# Side-chain swaps in an antibody against a helix-turn-helix regulator

The target is a helix-turn-helix transcriptional regulator from Lachnospiraceae.

Target sequence: MGCTAARIKQLRISKDETQKELAEAIGVSVMAVSKYENGLSVPSDDTKVKIARHYGVSVEWLFFKP

Starting antibody Fv, numbered sequentially along each chain: VH: QVQLVQSGAEVKKPGSSVKVSCKASGGTFRYSSTSWVRQAPGQGLEWMGWIFISSGIPNYAQKFQGRVIITADESSNTAYMELNSLKSEDTAVYYCAKLLVKYEDDSGDSSTEIKDIWGQGTMVTVSS VL: DIVLTQTPLSLPVSLGDQASISCRSSQSLLTVDGNNKLHWYLQKPGQSPKLLIYKASNRYSGVPDRFSGSGSGTDFTLKISRVEAEDLGVYFCSQSFQPSVFTFGAGTKLELK

This is the structural model for those sequences.
């Protein structure tokens, strides 16, 4: 849980992207992005794919690699 | 502060390959992407692709798909760009760069400043 | 793919002139947070490119205030109020609207007349 939340935030910040910009790109609310980045919610499988594609990384690395 | 130091100039024959290294020093490398950009003599800048060091997953510009291999070694803070089947048209300066990145340290603190960091460039000359 | 078109490709000036360089994007670079993901770089002779302006109008650290950027959406302008010798070189616009790619314009060479 902690690795994934941190990785999402690190990717977003490294691209100088706001939570609202990410939310728009992946079709979720800003609150949902906030919850993902704080470890309070796990994205759906569909949303995991959207996040990984948006940043050009793999779902495995982002969500499943320890 | 992060500096990017590239391997030295290379002279190559057509049909061969080249692998250019880009080592980060003075800071964290793993939390940001590293891009490769080339510039043929008298020409503009061409973005070739990028990699997040920690992911090991590159993204390539369509023009270079199939000929370029971008890799990284997180333990040595080094990114690599390998270009295969070299032609004279591949004669260029090859840069690695951190393009408009923000840093975040291991504690979760993030830099408030955009950073622009370029390597010194590596001249690759392809001639018979 | 997003295409950036710079005009002019060559801009001869005298020192002290005002200079203006245009960048046009094939798609809007304006995000839902009002950020224009259009940036300006200067490459001086024999040097690596360096960032001047990010997100259309923000001067990078150490960039003199004679440089200003403006525009939104698809049309962007870089202005130099009084050209100095150290400003000579090639100016590139770039975009980061698509986070998995980065694109440069063809460049505008600022040179002495």
């Amino acid at each position: 849980m902690g690795c994934t939340a941190a990785r999402i935030k690190q990717l977003r910040i490294s691209k100088d992207e706001t939570q609202k910009e990410l939310a728009e790109a992946i079709g979720v609310s800003v609150m949902a992005v906030s919850k993902y980045e704080n470890g309070l919610s796990v994205p759906s499988d569909d949303t995991k794919v959207k996040i990984a594609r948006h940043y050009g990384v793999s779902v495995e690395w982002l969500f499943f690699k320890p | 502060q992060v500096q990017l130091v590239q391997s030295g100039a290379e002279v190559k024959k057509p049909g061969s390959s080249v692998k250019v290294s880009c080592k980060a020093s003075g800071g964290t490398f793993r939390y940001s992407s590293t891009s490769w950009v080339r510039q043929a003599p008298g020409q503009g800048l061409e973005w070739m692709g990028w990699i997040f060091i920690s992911s090991g997953i590159p993204n390539y510009a369509q023009k270079f798909q199939g000929r370029v291999i971008i890799t990284a070694d997180e333990s040595s803070n080094t990114a690599y760009m390998e270009l295969n089947s070299l032609k004279s048209e591949d004669t260029a300066v090859y840069y690695c760069a951190k393009l408009l990145v923000k840093y975040e340290d291991d504690s979760g603190d993030s830099s408030t400043e955009i950073k622009d960091i370029w390597g010194q460039g590596t001249m690759v000359t392809v001639s018979s | 793919d997003i295409v950036l078109t710079q005009t002019p490709l060559s801009l001869p000036v005298s020192l002290g002139d005002q200079a203006s360089i245009s960048c046009r994007s094939s798609q809007s670079l304006l995000t839902v947070d009002g950020n224009n993901k259009l940036h300006w770089y200067l490459q001086k002779p024999g040097q690596s490119p360096k960032l001047l302006i990010y997100k259309a109008s923000n001067r990078y650290s150490g960039v003199p205030d004679r440089f200003s950027g403006s525009g939104s959406g698809t049309d962007f302008t870089l202005k130099i109020s009084r050209v100095e010798a150290e400003d000579l070189g090639v100016y590139f616009c770039s975009q980061s609207f698509q986070p998995s790619v980065f694109t440069f314009g063809a460049g505008t060479k600022l040179e002495l007349k």

All structures here are computed models, and all binding outcomes are predicted from them, not measured.

## Heavy V101Y and light T31Y

Heavy V101 grazes target S14, while light T31 hydrogen-bonds to target E21. What happens when both become tyrosine?

The pair is predicted to be deleterious, so the starting design remains the current lead. The mutant cannot be placed reliably on the target, and either swap could be responsible.

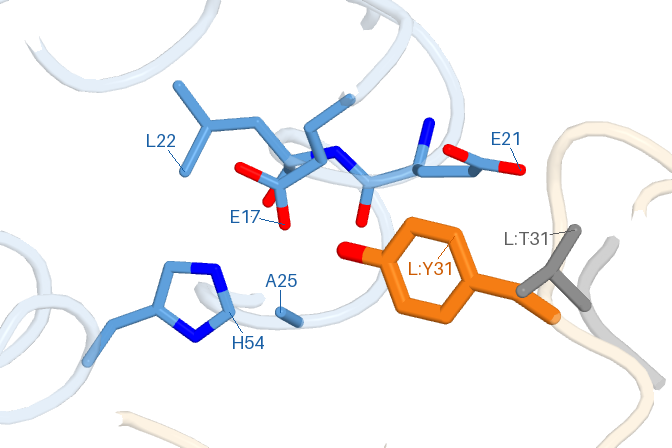
Light T31Y overlaid on the earlier pose near target E17, E21 and H54, with the old side chain gray, the new one orange and the target's residues blue. Only one of the repeated predictions is pictured each time, with dashes for its possible hydrogen bonds; the text follows the consensus of the predictions, so the two can differ.

## Heavy K102Y and light V32E

Heavy K102 touches target I13 and forms a salt bridge with D16; light V32 rests against target K20, E21 and E24. How do tyrosine and glutamate fare in their places?

Computed binding goes down sharply. No dependable pose emerges, but removing a positive charge beside one acid and adding a negative charge beside others are both plausible costs.

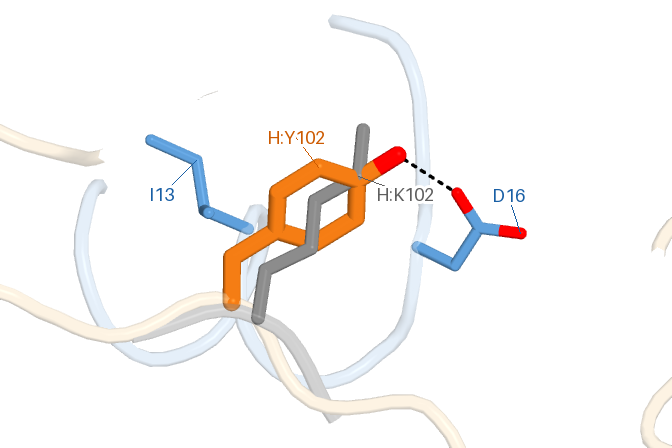
Heavy K102Y with target I13 and D16.

## Heavy S110T and light T31L

Heavy S110 lies against target I13, and light T31 offers its hydrogen bond to target E21. What if they become threonine and leucine?

This mutant is expected to be a much weaker binder, and its placement is uncertain. Leucine has no hydroxyl for target E21, a possible cause that the paired swaps cannot establish.

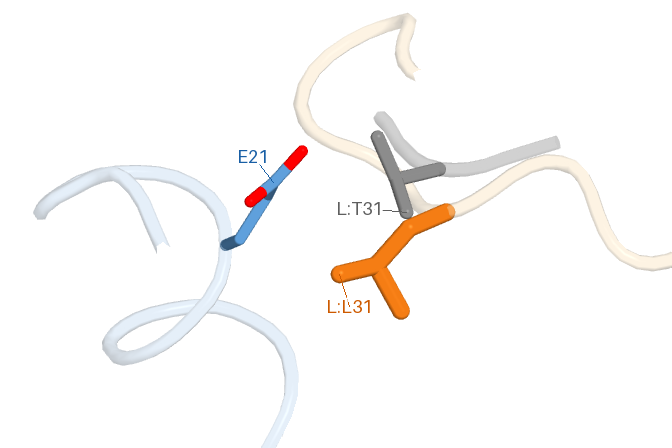
Light T31L overlaid on the earlier pose beside target E21.

## Heavy E104M and light K37N

Heavy E104 brushes target K9 and I13. Light K37 hydrogen-bonds to the backbone of target D16 and forms a salt bridge with target E21. What do methionine and asparagine do here?

The modelled interface deteriorates badly, leaving no trustworthy pose. Short, neutral asparagine probably cannot replace lysine's reach and charge, although methionine may share the blame.

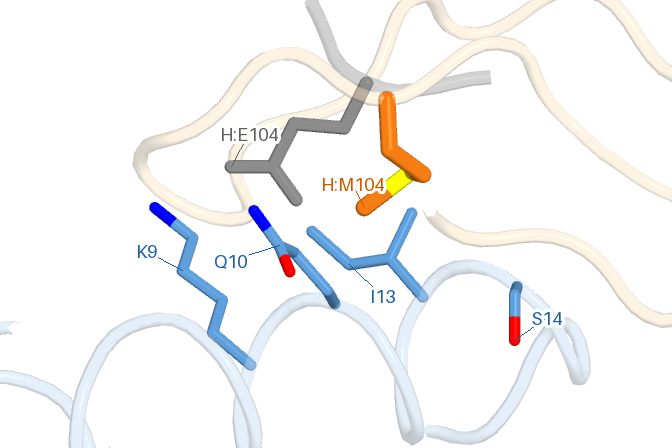
Heavy E104M overlaid on the earlier pose near target K9, Q10, I13 and S14.

## Light D33S

Light D33 hydrogen-bonds to target T18 and touches K20 and the similarly charged E21. What does serine change?

Computed binding goes up, and this mutant becomes the current lead. Serine keeps the bond to target T18 and the contact with E21. Relief of charge repulsion is a likely reason in this setting.

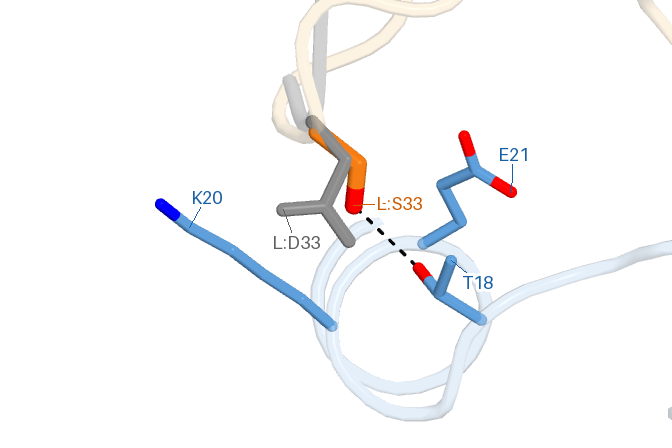
Light D33S with target T18, K20 and E21.

## Heavy F52I and heavy S107T

Heavy F52 sits against target L11 and W61, whereas heavy S107 has no lasting contact. What follows from swapping in isoleucine and threonine?

The modelled interface improves, and both swaps carry forward. Heavy I52 only skims target L11, Y55 and V57, and heavy T107 stays unengaged. Heavy W50 trades target K15 for G56. A smaller side chain may let its neighbours resettle, but the contacts offer no clear explanation.

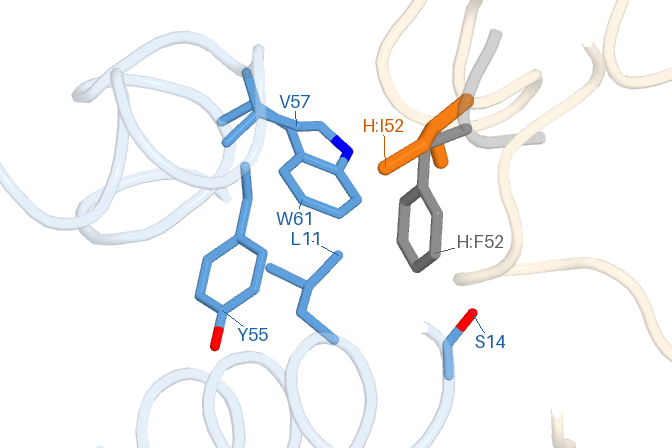
Heavy F52I with target L11, Y55, V57 and W61.

## Heavy Y31Q and light K37H

Heavy Y31 contacts target R7, Q10, L11 and W61, and its backbone bonds to S14. Light K37 holds target D16 and E21. How do glutamine and histidine compare?

Together they are expected to hurt severely. The antibody adopts a different pose, with heavy Q31 hydrogen-bonding to target K9 and light H37 touching target K15. Losing the aromatic packing, the salt bridge or both could account for this.

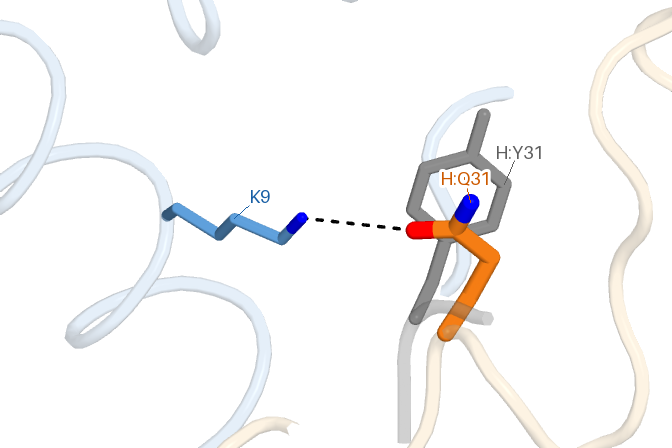
Heavy Y31Q near target K9, with the old binder overlaid on the new pose.

## Heavy S33T, heavy S55I and light F102E

Heavy S55 meets target V57 and W61; heavy S33 and light F102 have no consistent target partners. What is the effect of all three swaps?

The combination is predicted to be beneficial and becomes the current lead. Heavy I55 lies against target W61, though heavy S54 loses its backbone bond there. Heavy T33 and light E102 graze target K15, which light P99 now rests against. Hydrophobic cover for the tryptophan or an acid near the lysine may contribute.

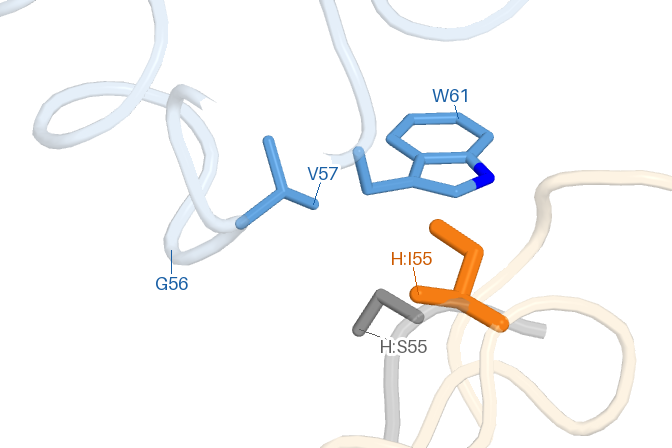
Heavy S55I with target G56, V57 and W61.

## Heavy I114A

Heavy I114 leans on target D16. Does trimming it to alanine matter?

The swap is predicted to be neutral and is not kept. The contact disappears, suggesting that a hydrocarbon side chain against this acid adds little.

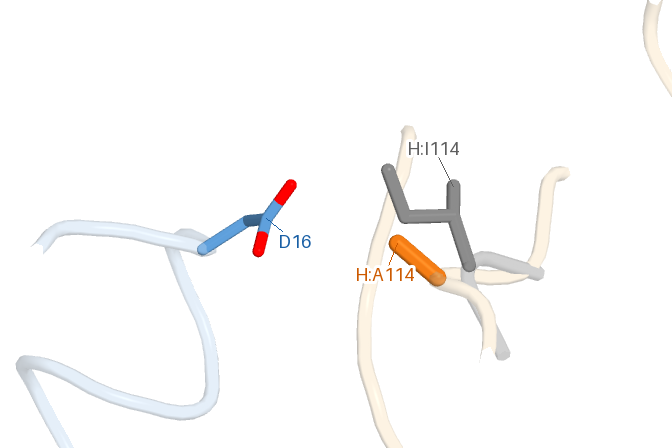
Heavy I114A with target D16.

## Light K37S

Light K37 still links the backbone of target D16 with the charge of E21. What happens with serine as the only swap?

Computed binding drops steeply. Serine makes no stable contact, and a new bond from light K55 to the backbone of target D16 does not compensate. This isolates light K37 as important, probably for its length and charge, and fits the earlier asparagine and histidine results.

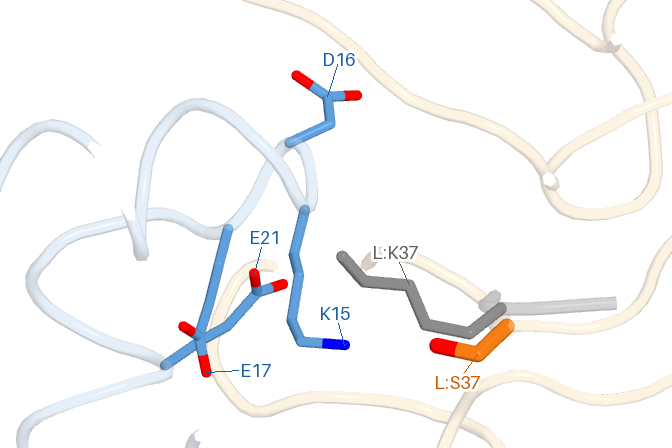
Light K37S with target K15, D16, E17 and E21.

## Light N35Y

Light N35 hydrogen-bonds to target E21. How does a bulky tyrosine do there?

Computed binding hardly moves, and the current lead stands. Tyrosine loses the bond and only brushes target T18 and E21. The bond seems dispensable, perhaps because that glutamate has other partners.

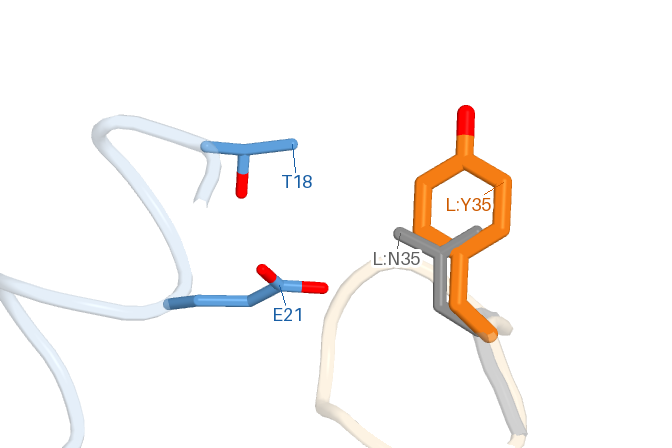
Light N35Y with target T18 and E21.

## Heavy I55S and heavy L99D

Heavy I55 contacts target W61, while heavy L99 has no regular partner. What comes of restoring serine at the first and placing aspartate at the second?

The mutant is expected to be a weaker binder. Serine still touches target W61, and heavy D99 gains a salt bridge to target K15, but heavy K102 loses its contact with target I13 and its backbone bond to S14. The bridge may not repay the cost of burying a charge, or the isoleucine may be missed.

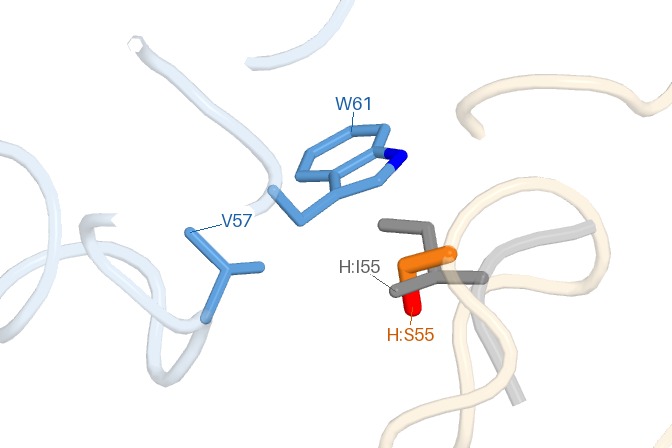
Heavy I55S with target V57 and W61.

## Heavy Y31R, light N35S and light K55E

Heavy Y31 lies against target R7, Q10 and W61, light N35 bonds to target E21, and light K55 pairs with target D16. What if they become arginine, serine and glutamate?

The set is predicted to be strongly deleterious. Heavy R31 retains only a backbone bond to target S14, light S35 disengages, and light E55 puts a negative charge near target D16. Repulsion and lost aromatic packing are both likely causes, though neither is isolated.

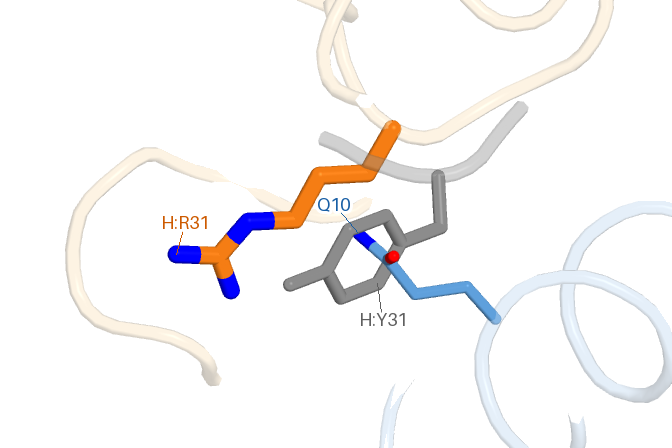
Heavy Y31R near target Q10, with the old binder overlaid on the new pose.

## Heavy I55L

Heavy I55 rests on target W61. Does leucine's different branching make a difference?

The modelled interface is about as good as before, and isoleucine stays. Leucine also reaches target W61, joined by heavy I57, so either hydrophobic shape appears acceptable.

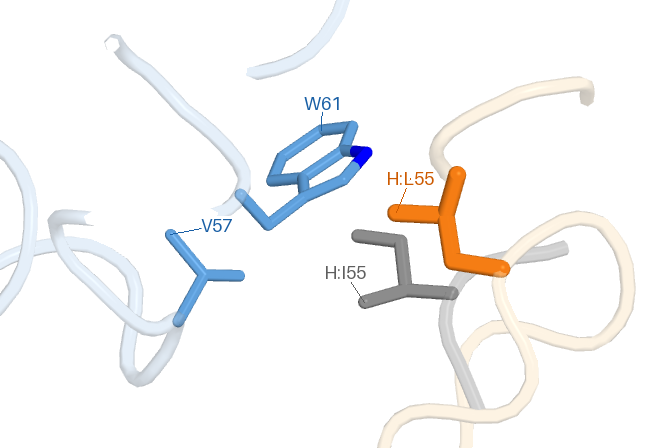
Heavy I55L with target V57 and W61.

## Heavy S110T

In the current lead, heavy S110 has no persistent target contact. What does threonine do on its own?

It is expected neither to help nor to hurt, and is not adopted. Threonine is equally unengaged. This points toward light T31L as the cause of the earlier paired loss, although the surrounding design has since changed.

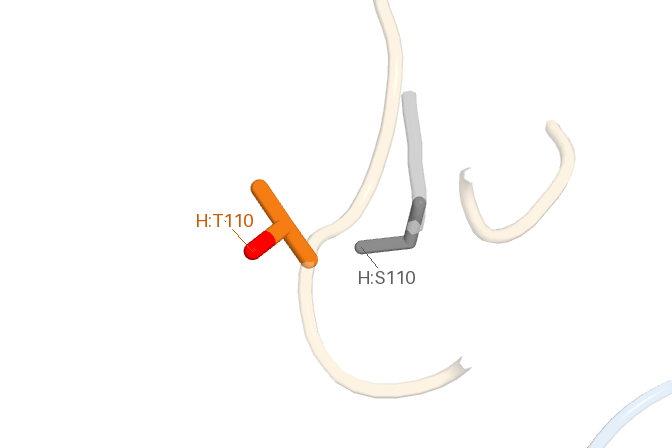
Heavy S110T, with no target residue close enough to draw.

## Light S33D

Light S33 hydrogen-bonds to target T18 and touches E21. What happens when the original aspartate returns?

Computed binding is essentially unchanged, and serine stays. Aspartate keeps the bond, regains target K20 and again sits near the charge of E21. Any repulsion therefore seems to depend on the rest of the design; the contacts do not explain why the earlier gain is not reversed.

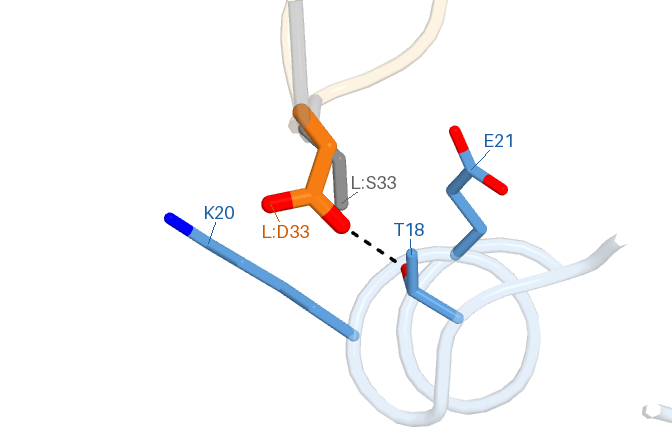
Light S33D with target T18, K20 and E21.

## Heavy R30N

Heavy R30 makes glancing contact with target Q10. How does asparagine compare?

The predicted effect is neutral, so the current lead is retained. Asparagine just reaches target Q10 and S14, suggesting that arginine's charge contributes little here.

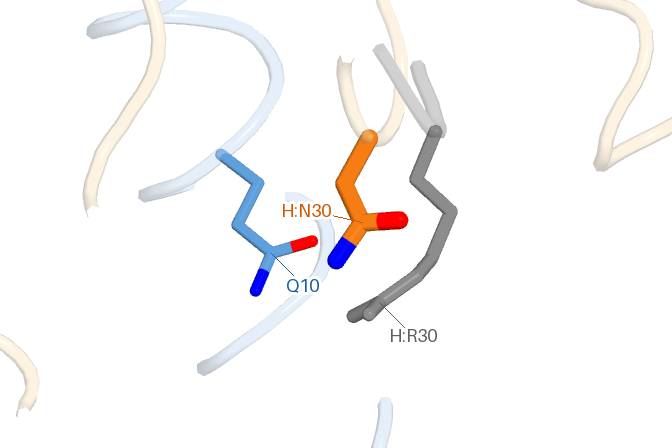
Heavy R30N with target Q10.

## Heavy P58K and heavy V101Y

Heavy P58 has no settled contact, and heavy V101 skims target S14. What do lysine and tyrosine do together?

The modelled interface improves, and both swaps are kept. Heavy Y101 lies against target D16, while heavy K58 grazes target G56 and V57. The pose shifts: heavy Y31 leaves target R7 and W61 for I13, and the backbone of heavy R30 bonds to target Q10.

Tyrosine's larger surface or a loop freed from proline could be responsible. Since heavy V101Y is accommodated here, light T31Y becomes the likelier culprit in the first mutant.

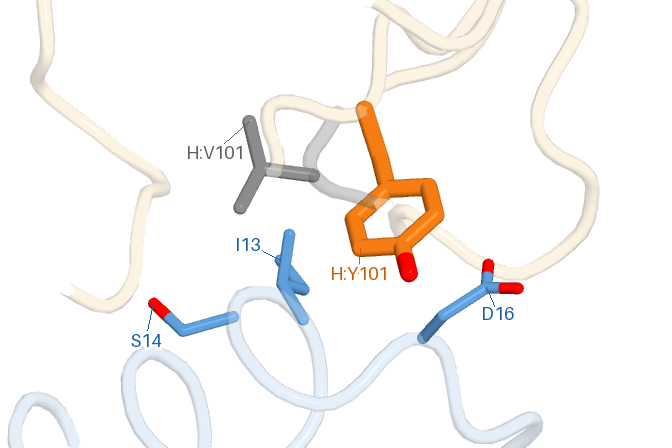
Heavy V101Y near target I13, S14 and D16, with the old binder overlaid on the new pose.

## The resulting design

This last mutant is the best design overall: VH: QVQLVQSGAEVKKPGSSVKVSCKASGGTFRYSTTSWVRQAPGQGLEWMGWIIISIGIKNYAQKFQGRVIITADESSNTAYMELNSLKSEDTAVYYCAKLLYKYEDDTGDSSTEIKDIWGQGTMVTVSS VL: DIVLTQTPLSLPVSLGDQASISCRSSQSLLTVSGNNKLHWYLQKPGQSPKLLIYKASNRYSGVPDRFSGSGSGTDFTLKISRVEAEDLGVYFCSQSFQPSVETFGAGTKLELK

It carries heavy S33T, F52I, S55I, P58K, V101Y and S107T, plus light D33S and F102E. It is expected to be a far stronger binder than the start, and its interface is modelled with confidence.

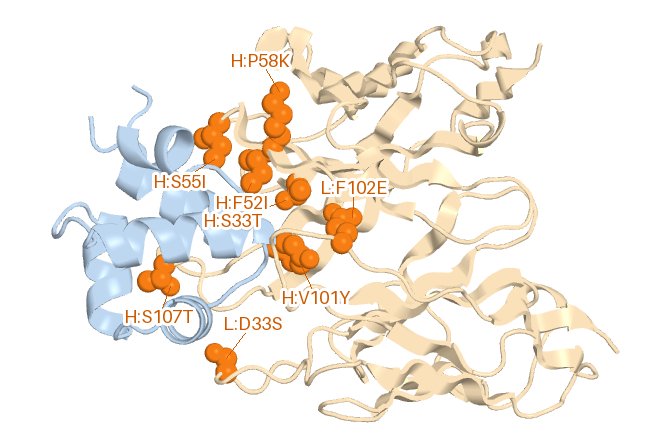
The final complex, with the target pale blue, the binder pale orange and side chains that differ from the start as orange spheres.

## What this target wants from a binder

The predictions favor positive charges and hydrogen-bond donors facing target D16 and E21. Lysine at light 37 has the clearest support. Lysines at light 55 and heavy 102 and threonine at light 31 also look worth keeping, though that evidence comes from combined swaps, and heavy K102 is not among the final contacts. At light 33, a small polar side chain bonds to target T18, with serine at least as good as aspartate.

Across target Q10, L11, I13, V57 and W61, the models favor aromatic and aliphatic side chains: heavy Y31, W50, I52, I55 and I57, with leucine also acceptable at heavy 55. Heavy Y101 adds packing against target D16. Heavy 30, 110 and 114 and light 35 tolerate the single swaps tried.

The predictions disfavor shortening light K37 most clearly. Combined swaps also argue against glutamate at light 32 or 55, bulky residues at light 31, and polar replacements for heavy Y31. A new salt bridge does not guarantee better computed binding, especially when existing contacts are lost along with it.